User: The target is the PID domain of human amyloid beta precursor protein binding family B member 1.

Target sequence: FAVRSLGWVEMTEEELAPGRSSVAVNNCIRQLSYHKNNLHDPMSGGWGEGKDLLLQLEDETLKLVEPQSQALLHAQPIISIRVWGVGRDSGRERDFAYVARDKLTQMLKCHVFRCEAPAKNIATSLHEICSKIMAERRNA

Starting antibody Fv: VH: EVQLVESGAEVKKPGSSVKVSCKASGYSFDLDIIHWVRQAPGQGLEWMGGILVARGKTYYAQKFQGRVTITADESTSTAYMELSSLRSEDTAVYYCARRELNDMSGMDVWGQGTTVTVSS VL: QSALTQPASVSGSLGQSVTISCTGTSSDVGELIYVSWYQQHPGKAPNLMIYETDRYPGVSNRFSGSKSGNTASLTISGLQAEDEADYYCSSLIDLNRAVFGGGTKLTVL

Computed backbone of the complex, before any changes:
């Protein structure tokens, strides 16, 4: 998937409570779509705001890859992703987000991306991968 | 806020088919899994199947495999469940219920239920 | 697919506590994905109360869920007359499929 990073927003555990996570993720998407909030990118590892990336779902991992060099910039185990979402406002159907805990800071970060294609394709692929992982664990 | 509104009650003869609709409103429908659950009079809840709307991918309980067809129309935010070869034991209330793709919760929004009566 | 087993009925007096069990095979409860509890009043659609061990938004803190081994439990404390209803447990399979327990009728004495 060809995407552009829009940066990230800090989240709280309360925002990720059952039944509330979709609203919280969409608030993060709105914040970064307007460039008006506390965007912080010192720990992105070179894949921060404005960076063009390939987002790949391989080996049960969400990978952020440099398009020209094919260098791996970030690897996020899909099982460690707390939630993900797609922009629900009109005109945000190309915005994708995922939430994971940063290993270094222990901060919950909502990472937001603008996709070239409809972002629902990434979200549904993640769901299918998670479903397959869980089915394999139940049967193993 | 998501709401699910089902089609009206139906009376059917044995051997016919019924198609129940479930219209969603409140936000993007294609990010949901729509489940179908029925309840015969005085009986418990029985999962029939569901659809991953974004892919059009369906899942059916083994009991209903071959008799149930679940579809969705993203342009109208409407899901459908069709049950064929109706028998008197298919008399039940038919619910649709949604779960978000990234949901860390269960079926949080339910339709009001559609009563289907199968009698000669 | 394996059924989830619930008692057919439980009863308790006003102000007391009751616990409703939900037991299945290791495929349904032991390596659980998302055990849920639903309350259903007569003539109404089910209402999601508990997801795993957490209350769904707006649910009274008198309701609590727990899991141990292949058994999930719903506990209702401080019983009130409006708690008289049917209660169902459910488990998800591979995030796409679900199963329901047979249901438990709660009578408040």
């Amino acid at each position: 998937f060809a995407v552009r990073s829009l940066g990230w927003v800090e989240m709280t555990e309360e925002e990720l409570a059952p039944g509330r996570s979709s609203v919280a993720v969409n608030n993060c998407i709105r914040q970064l779509s307007y460039h008006k909030n506390n965007l912080h990118d010192p720990m992105s590892g070179g894949w921060g705001e404005g960076k063009d990336l390939l987002l790949q779902l391989e080996d049960e991992t969400l990978k952020l890859v440099e398009p020209q060099s094919q260098a791996l910039l970030h690897a996020q185990p899909i099982i460690s992703i707390r939630v993900w979402g797609v922009g629900r406002d009109s005109g945000r159907e190309r915005d994708f987000a995922y939430v994971a805990r940063d290993k270094l800071t222990q901060m919950l970060k909502c990472h937001v991306f603008r996709c070239e294609a409809p972002a629902k394709n990434i979200a549904t692929s993640l769901h299918e991968i998670c479903s397959k992982i869980m089915a394999e664990r139940r049967n193993a | 806020e998501v709401q699910l509104v089902e089609s009206g009650a139906e009376v059917k003869k044995p051997g016919s088919s019924v198609k129940v609709s479930c219209k969603a409103s409140g936000y993007s429908f294609d990010l949901d899994i729509i489940h179908w659950v029925r309840q015969a009079p005085g009986q418990g809840l029985e999962w029939m199947g569901g659809i991953l709307v974004a892919r059009g991918k369906t899942y059916y309980a083994q009991k209903f495999q071959g008799r149930v067809t679940i579809t969705a129309d993203e342009s109208t935010s409407t899901a459908y469940m069709e049950l064929s070869s109706l028998r008197s034991e298919d008399t039940a209330v038919y619910y649709c219920a949604r779960r978000e793709l990234n949901d860390m919760s269960g079926m949080d929004v339910w339709g009001q239920g559609t009563t289907v009566t199968v009698s000669s | 697919q394996s059924a989830l087993t619930q008692p057919a009925s439980v009863s308790g007096s006003l102000g007391q506590s009751v616990t409703i069990s939900c037991t299945g095979t290791s495929s349904d409860v032991g390596e659980l994905i998302y055990v849920s509890w639903y309350q259903q009043h007569p003539g109404k659609a089910p209402n999601l109360m508990i997801y795993e061990t957490d209350r769904y938004p707006g649910v009274s803190n008198r309701f609590s869920g727990s899991k141990s081994g292949n058994t999930a439990s719903l506990t209702i404390s401080g019983l009130q007359a409006e708690d008289e209803a049917d209660y169902y447990c459910s488990s998800l399979i591979d995030l796409n499929r679900a199963v329901f327990g047979g249901g438990t009728k709660l009578t408040v004495l």

Reply: All structures and binding effects here are computed predictions that experiments would need to confirm.

User: Numbering each chain sequentially, I label antibody residues HC (heavy) or LC (light) and leave target residues unlabelled. HC N102 rests against W84 and hydrogen-bonds to its backbone. What does HC N102G do?

Reply: It is predicted to strengthen binding and becomes the parent, the design that further replacements build on. Glycine forms a backbone-to-backbone hydrogen bond with W84, while HC L101 gains packing on A123. Removing the side chain probably lets the loop settle closer.

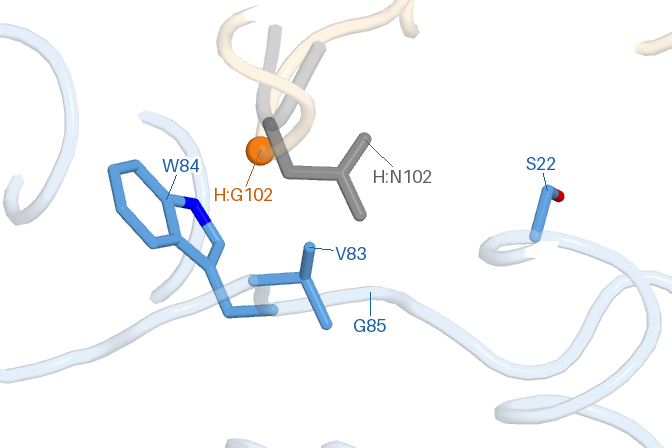
HC N102G near V83, W84 and G85, with the old side chain gray, the new orange and target residues blue. Here and below, any dashes link polar atoms that lie close in one sampled model; the text goes by what most predictions agree on, which may be fewer bonds.

User: HC R55 touches T124, hydrogen-bonds to S125 and salt-bridges E128; LC Y56 covers P18 and G19. What about HC R55F with LC Y56I?

Reply: The pair is inferior by the score, so the parent stays. Phenylalanine keeps the packing but cannot make arginine's polar bonds, and isoleucine reaches only P18. Either loss could matter.

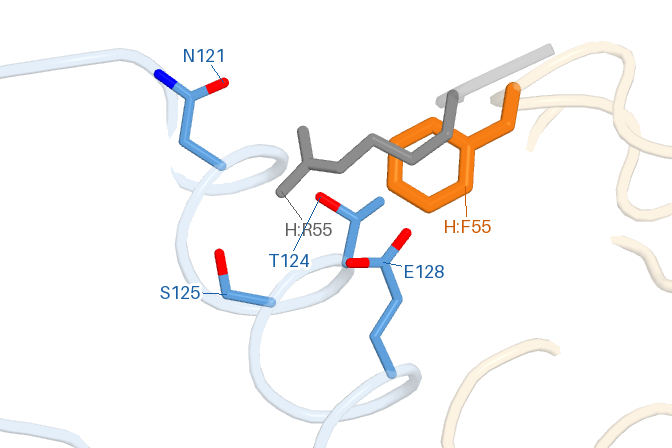
HC R55F beside T124, S125 and E128.

User: Next come HC E100P and LC P57V. The glutamate bonds to S22 and R88, and the existing proline touches G19.

Reply: Predicted binding is essentially unchanged, and the parent stands. HC P100 has no steady contact, whereas LC V57 adds R20 packing and a backbone hydrogen bond to P18. Loss and gain may cancel.

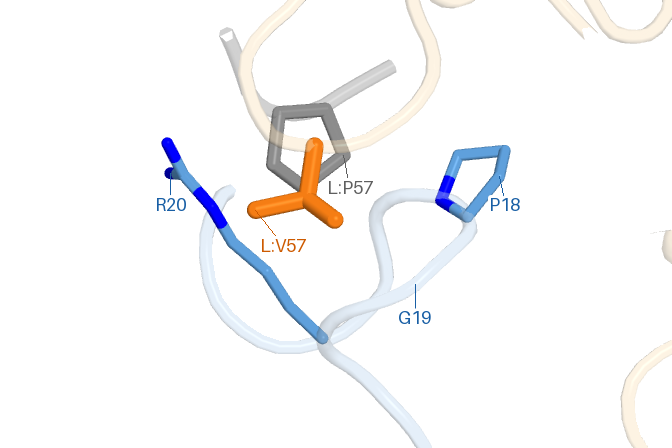
LC P57V beside P18, G19 and R20.

User: HC D103 hydrogen-bonds to S21, and LC L92 grazes M134 and R138. How do HC D103E and LC L92E fare?

Reply: They are expected to enhance affinity slightly, and both carry forward. The longer HC E103 keeps the S21 bond, packs against S21 and S22, and bonds to the S22 backbone. LC E92 makes no lasting contact. Extra reach is a plausible explanation, though neither replacement is isolated.

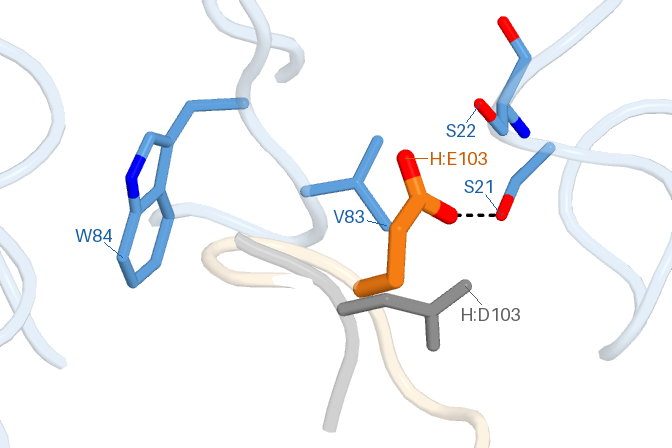
HC D103E near S21, S22 and W84.

User: The backbone of LC V29 hydrogen-bonds to R138. And LC V29Y?

Reply: It scores level with the parent and is not kept. Tyrosine trades that bond for packing against R138, apparently an even exchange.

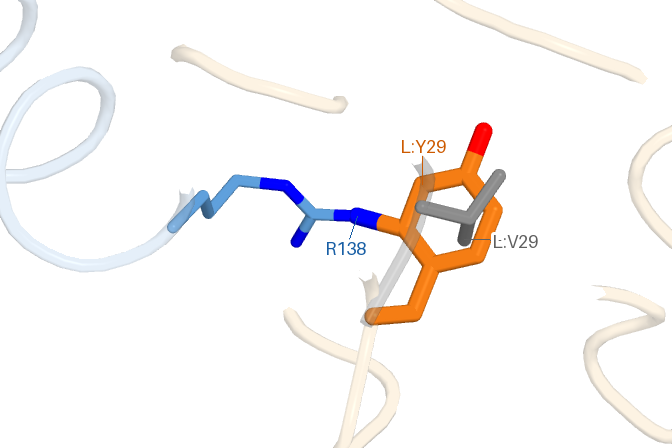
LC V29Y beside R138.

User: HC E103 engages S21 and S22, while LC I33 leans on M134. What follows from HC E103S with LC I33Q?

Reply: Expected affinity hardly moves, so the parent remains. Serine retains only the S21 bond, and glutamine still meets M134. The extra S22 contacts seem dispensable here.

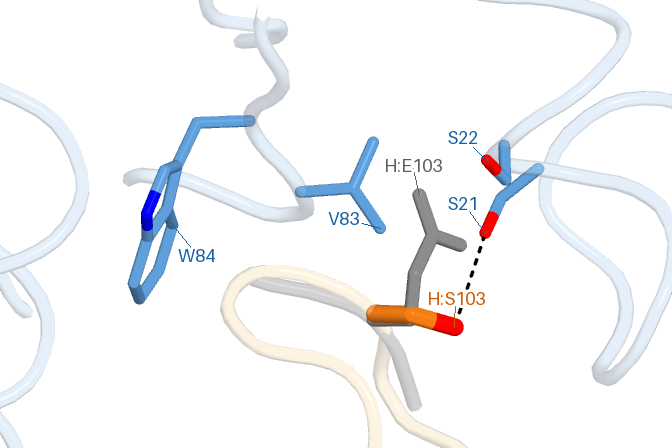
HC E103S near S21 and S22.

User: HC M104 only brushes P18, R82 and V83. Does HC M104I matter?

Reply: Not appreciably by the score, and it is set aside. Isoleucine nestles against L16, P18 and V83, but HC E100 loses its S22 bond, perhaps offsetting the gain.

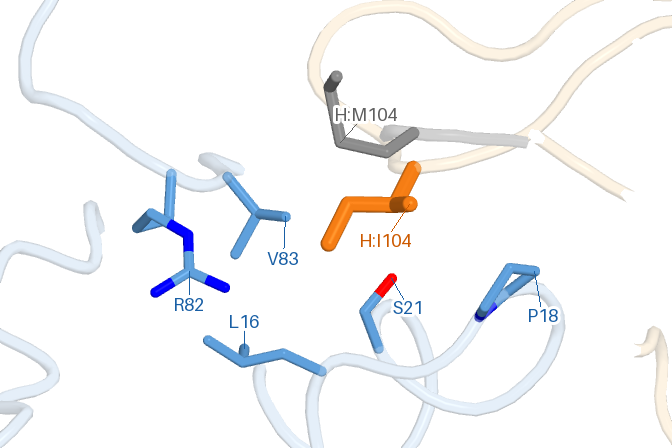
HC M104I among L16, P18 and V83.

User: HC L52 lies against H127 and E128, and HC G102 bonds to W84. What of HC L52Y plus HC G102I?

Reply: This step is predicted to weaken binding greatly and is dropped. The complex cannot be modelled reliably, so contacts offer no explanation. Crowding by the larger side chains is one possibility.

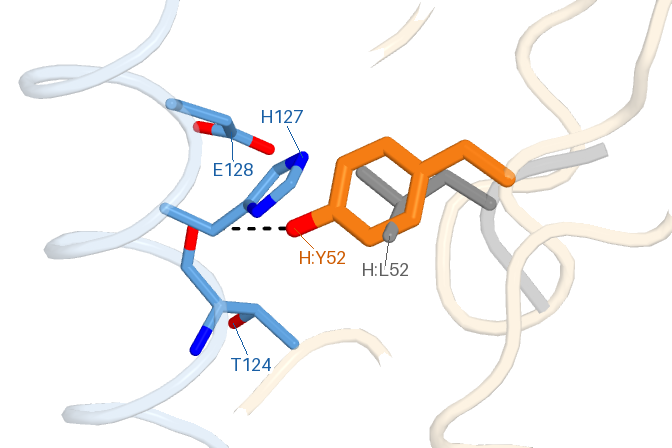
HC L52Y near T124, H127 and E128.

User: HC S28 skims R88; LC I93 meets R138 through packing and a backbone bond. How about HC S28Q and LC I93W?

Reply: Predicted binding stays about the same, as does the parent. Glutamine hydrogen-bonds to R88, and tryptophan preserves the R138 contacts. Additional bonds to flexible arginines may be worth little.

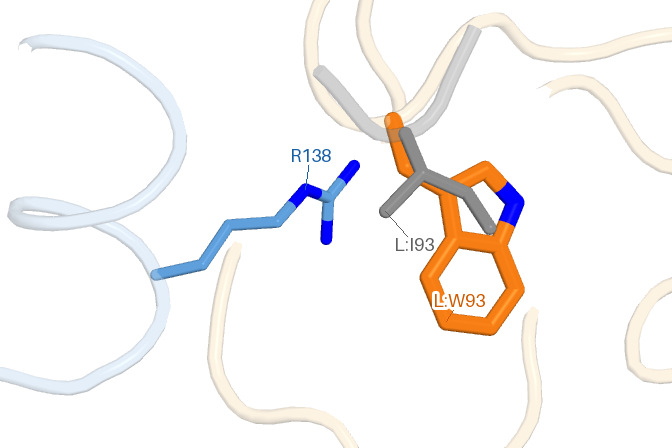
LC I93W beside R138.

User: HC L101 sits against T124 and H127, and LC V29 bonds to R138. What happens with HC L101S and LC V29W?

Reply: The score shows no real change, and neither is retained. Serine gives up T124 but hydrogen-bonds to H127, possibly compensating, while tryptophan contacts N139 instead of R138.

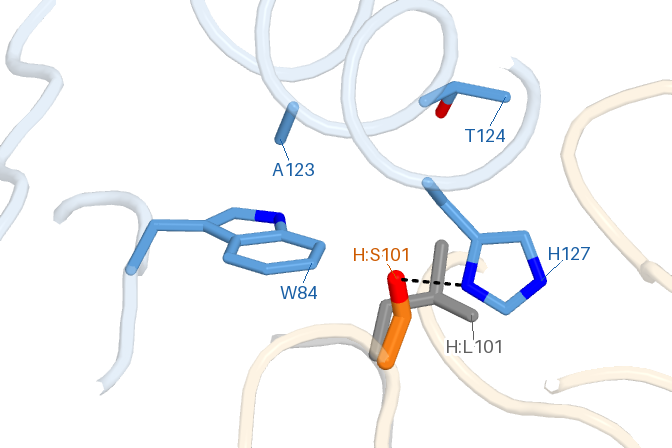
HC L101S near T124 and H127.

User: With that leucine still on T124 and H127, and LC P57 on G19, what about HC L101I plus LC P57V?

Reply: This combination is superior by the score and becomes the parent. Isoleucine keeps both helix contacts; valine keeps G19 and adds a backbone bond to P18. Unlike proline, valine has a backbone NH to donate, which may help, but the credit belongs to the pair.

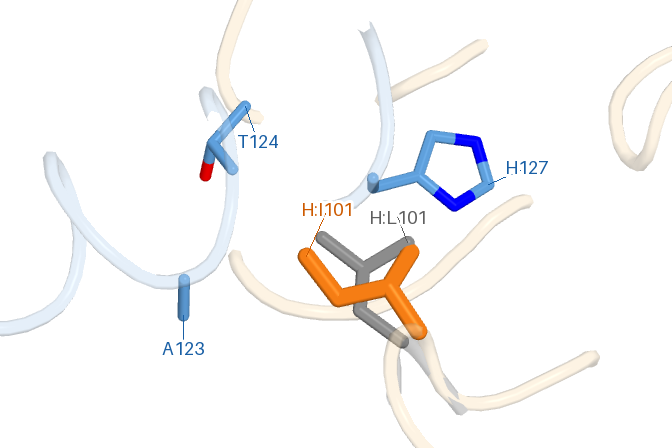
HC L101I beside A123, T124 and H127.

User: HC L31 touches V86 and K120, and HC R55 engages T124, S125 and E128. What do HC L31W and HC R55H do?

Reply: They are expected to reduce affinity and are discarded. Tryptophan adds R88 packing, but histidine holds only T124, and HC D30 loses its salt bridge to K120. As with phenylalanine, losing arginine's reach and charge is a likely cost.

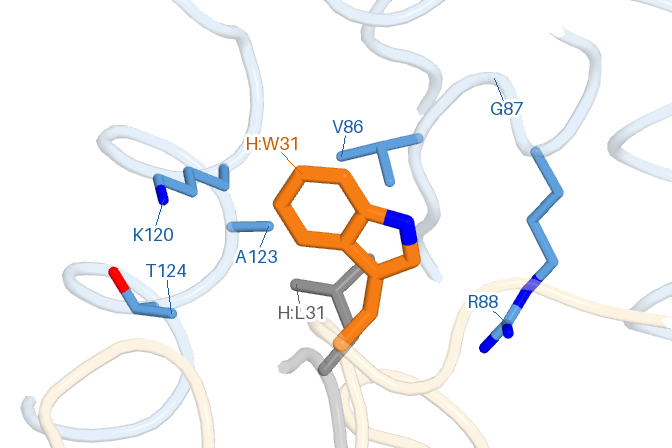
HC L31W among V86, R88 and K120.

User: HC E103 bonds to S21 and S22, and LC V57 to P18. How does HC E103F fare with the reversion LC V57P?

Reply: It roughly ties by the score, leaving the parent in place. Phenylalanine spreads over S21, S22, V25 and V83 through G85, while proline forfeits the P18 bond. Broader packing may balance the lost hydrogen bonds.

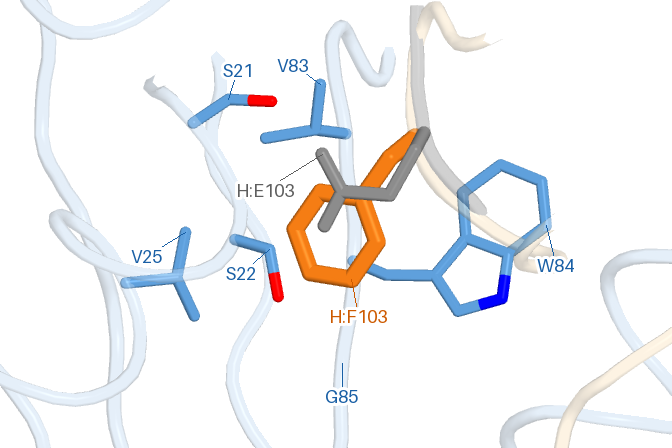
HC E103F among S21, S22, V25 and W84.

User: HC E100 bonds to S22 and R88; HC I101 contacts T124 and H127. And HC E100W with HC I101W?

Reply: Binding is predicted to weaken sharply, so neither survives. HC W100 lies against S22 and V83 without glutamate's polar bonds, and HC W101 adds A123. Elsewhere, contacts with K120, T124 and S125 are lost, suggesting that the adjacent bulky rings displace neighbouring loops.

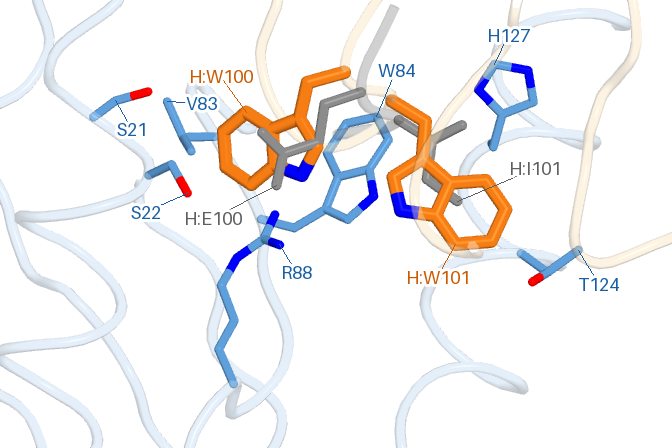
HC E100W and HC I101W near S22, R88, T124 and H127.

User: What if that same glutamate changes through HC E100I, alongside HC M107P at a position without steady contact?

Reply: Expected affinity is similar, and the parent continues. Isoleucine scarcely reaches S22 or R88, and proline remains unengaged. The R88 salt bridge therefore appears nonessential.

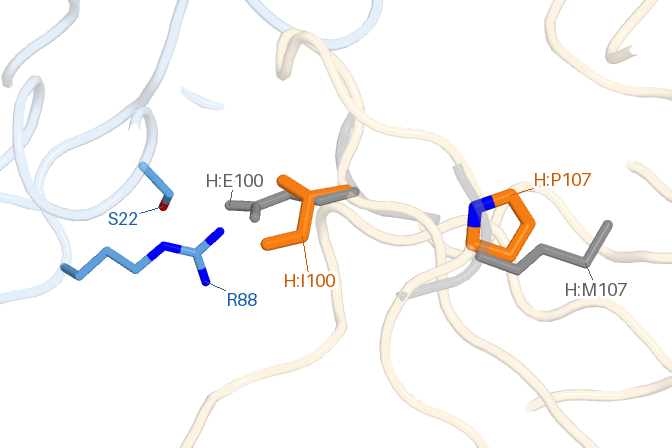
HC E100I and HC M107P with S22 and R88.

User: HC E103 holds S21 and S22, while LC R55 grazes A17 and P18. What about HC E103H and LC R55D?

Reply: They make little predicted difference and are not adopted. Histidine bonds to S21 and the W84 backbone; aspartate just brushes P18. HC position 103 again looks tolerant.

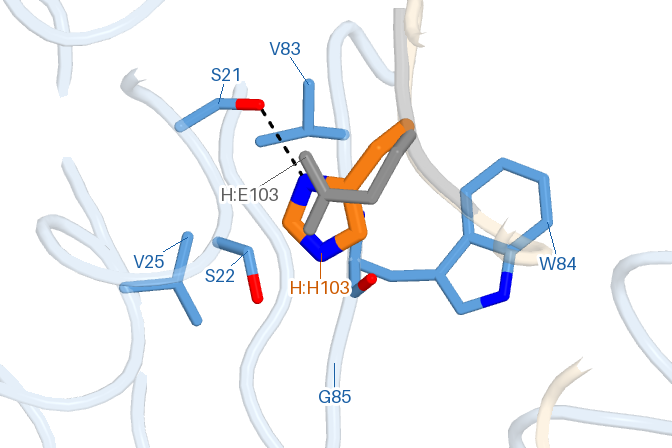
HC E103H near S21, V25 and W84.

User: HC L52 now rests on H127, and LC Y51 on P18. How do HC L52Y and LC Y51E compare?

Reply: They are inferior to the parent by the score and go no further. The new tyrosine bonds to E128 and the T124 backbone, and glutamate still touches P18, but HC A54 and HC R55 lose their T124 packing. Tyrosine may unsettle that loop, although losing the aromatic ring beside P18 could also hurt.

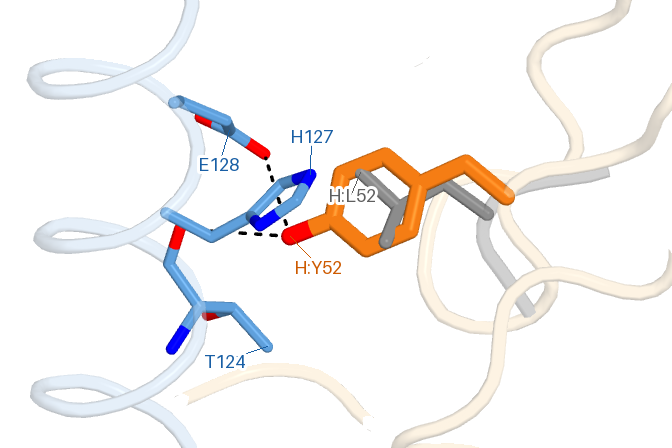
HC L52Y beside T124, H127 and E128.

User: HC G102 pairs with the W84 backbone, and HC E103 with S21 and S22. What comes of HC G102D with HC E103N?

Reply: The step is expected to reduce affinity, so the parent holds. Aspartate keeps the W84 bond and even salt-bridges R88, but asparagine retains only S21, and HC E100 and HC E74 lose their bonds to S22 and K120, respectively. A side chain at HC position 102 may shift the fit.

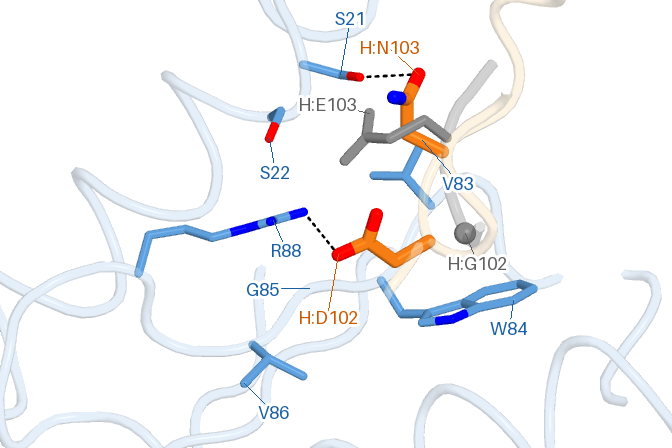
HC G102D and HC E103N near S21, S22, W84 and R88.

User: HC I33 lightly touches H127, and LC E31 has no stable partner. What about HC I33V with LC E31D?

Reply: Predicted binding is about equal, and neither is taken up. Valine still only skims H127 and aspartate stays free, as might be expected of conservative, peripheral replacements.

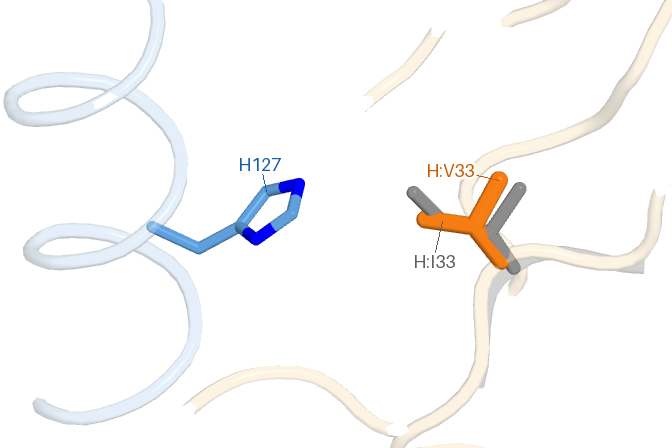
HC I33V beside H127.

User: Which design is best overall?

Reply: The one carrying HC L101I, HC N102G, HC D103E, LC L92E and LC P57V. It is far superior to the start by the score, with a confidently modelled interface.

Its sequence: VH: EVQLVESGAEVKKPGSSVKVSCKASGYSFDLDIIHWVRQAPGQGLEWMGGILVARGKTYYAQKFQGRVTITADESTSTAYMELSSLRSEDTAVYYCARREIGEMSGMDVWGQGTTVTVSS VL: QSALTQPASVSGSLGQSVTISCTGTSSDVGELIYVSWYQQHPGKAPNLMIYETDRYVGVSNRFSGSKSGNTASLTISGLQAEDEADYYCSSEIDLNRAVFGGGTKLTVL

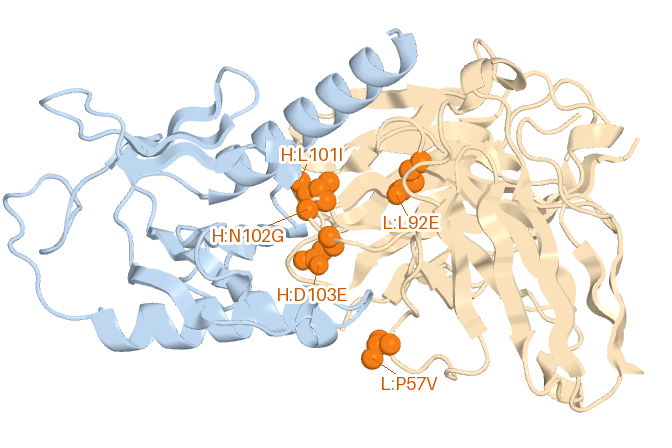
The final complex, with the target pale blue, the binder pale orange and side chains changed from the start as orange spheres.

User: What does this target want from a binder?

Reply: The predictions favor glycine at HC position 102, backbone-bonded to W84, the only gain traced to a single replacement. Along the target helix, they favor HC R55 reaching S125 and E128, with medium-sized hydrophobic HC L52 and HC I101 against H127. Near P18, the best design keeps aromatic LC Y51 and LC Y56 and the backbone bond from LC V57. HC E103 suits S21 and S22, though HC positions 100 and 103 accept varied chemistry.

Mostly on the evidence of paired replacements, the predictions argue against a side chain at HC position 102, tyrosine at HC position 52, replacing HC R55, or adjacent tryptophans at HC positions 100 and 101.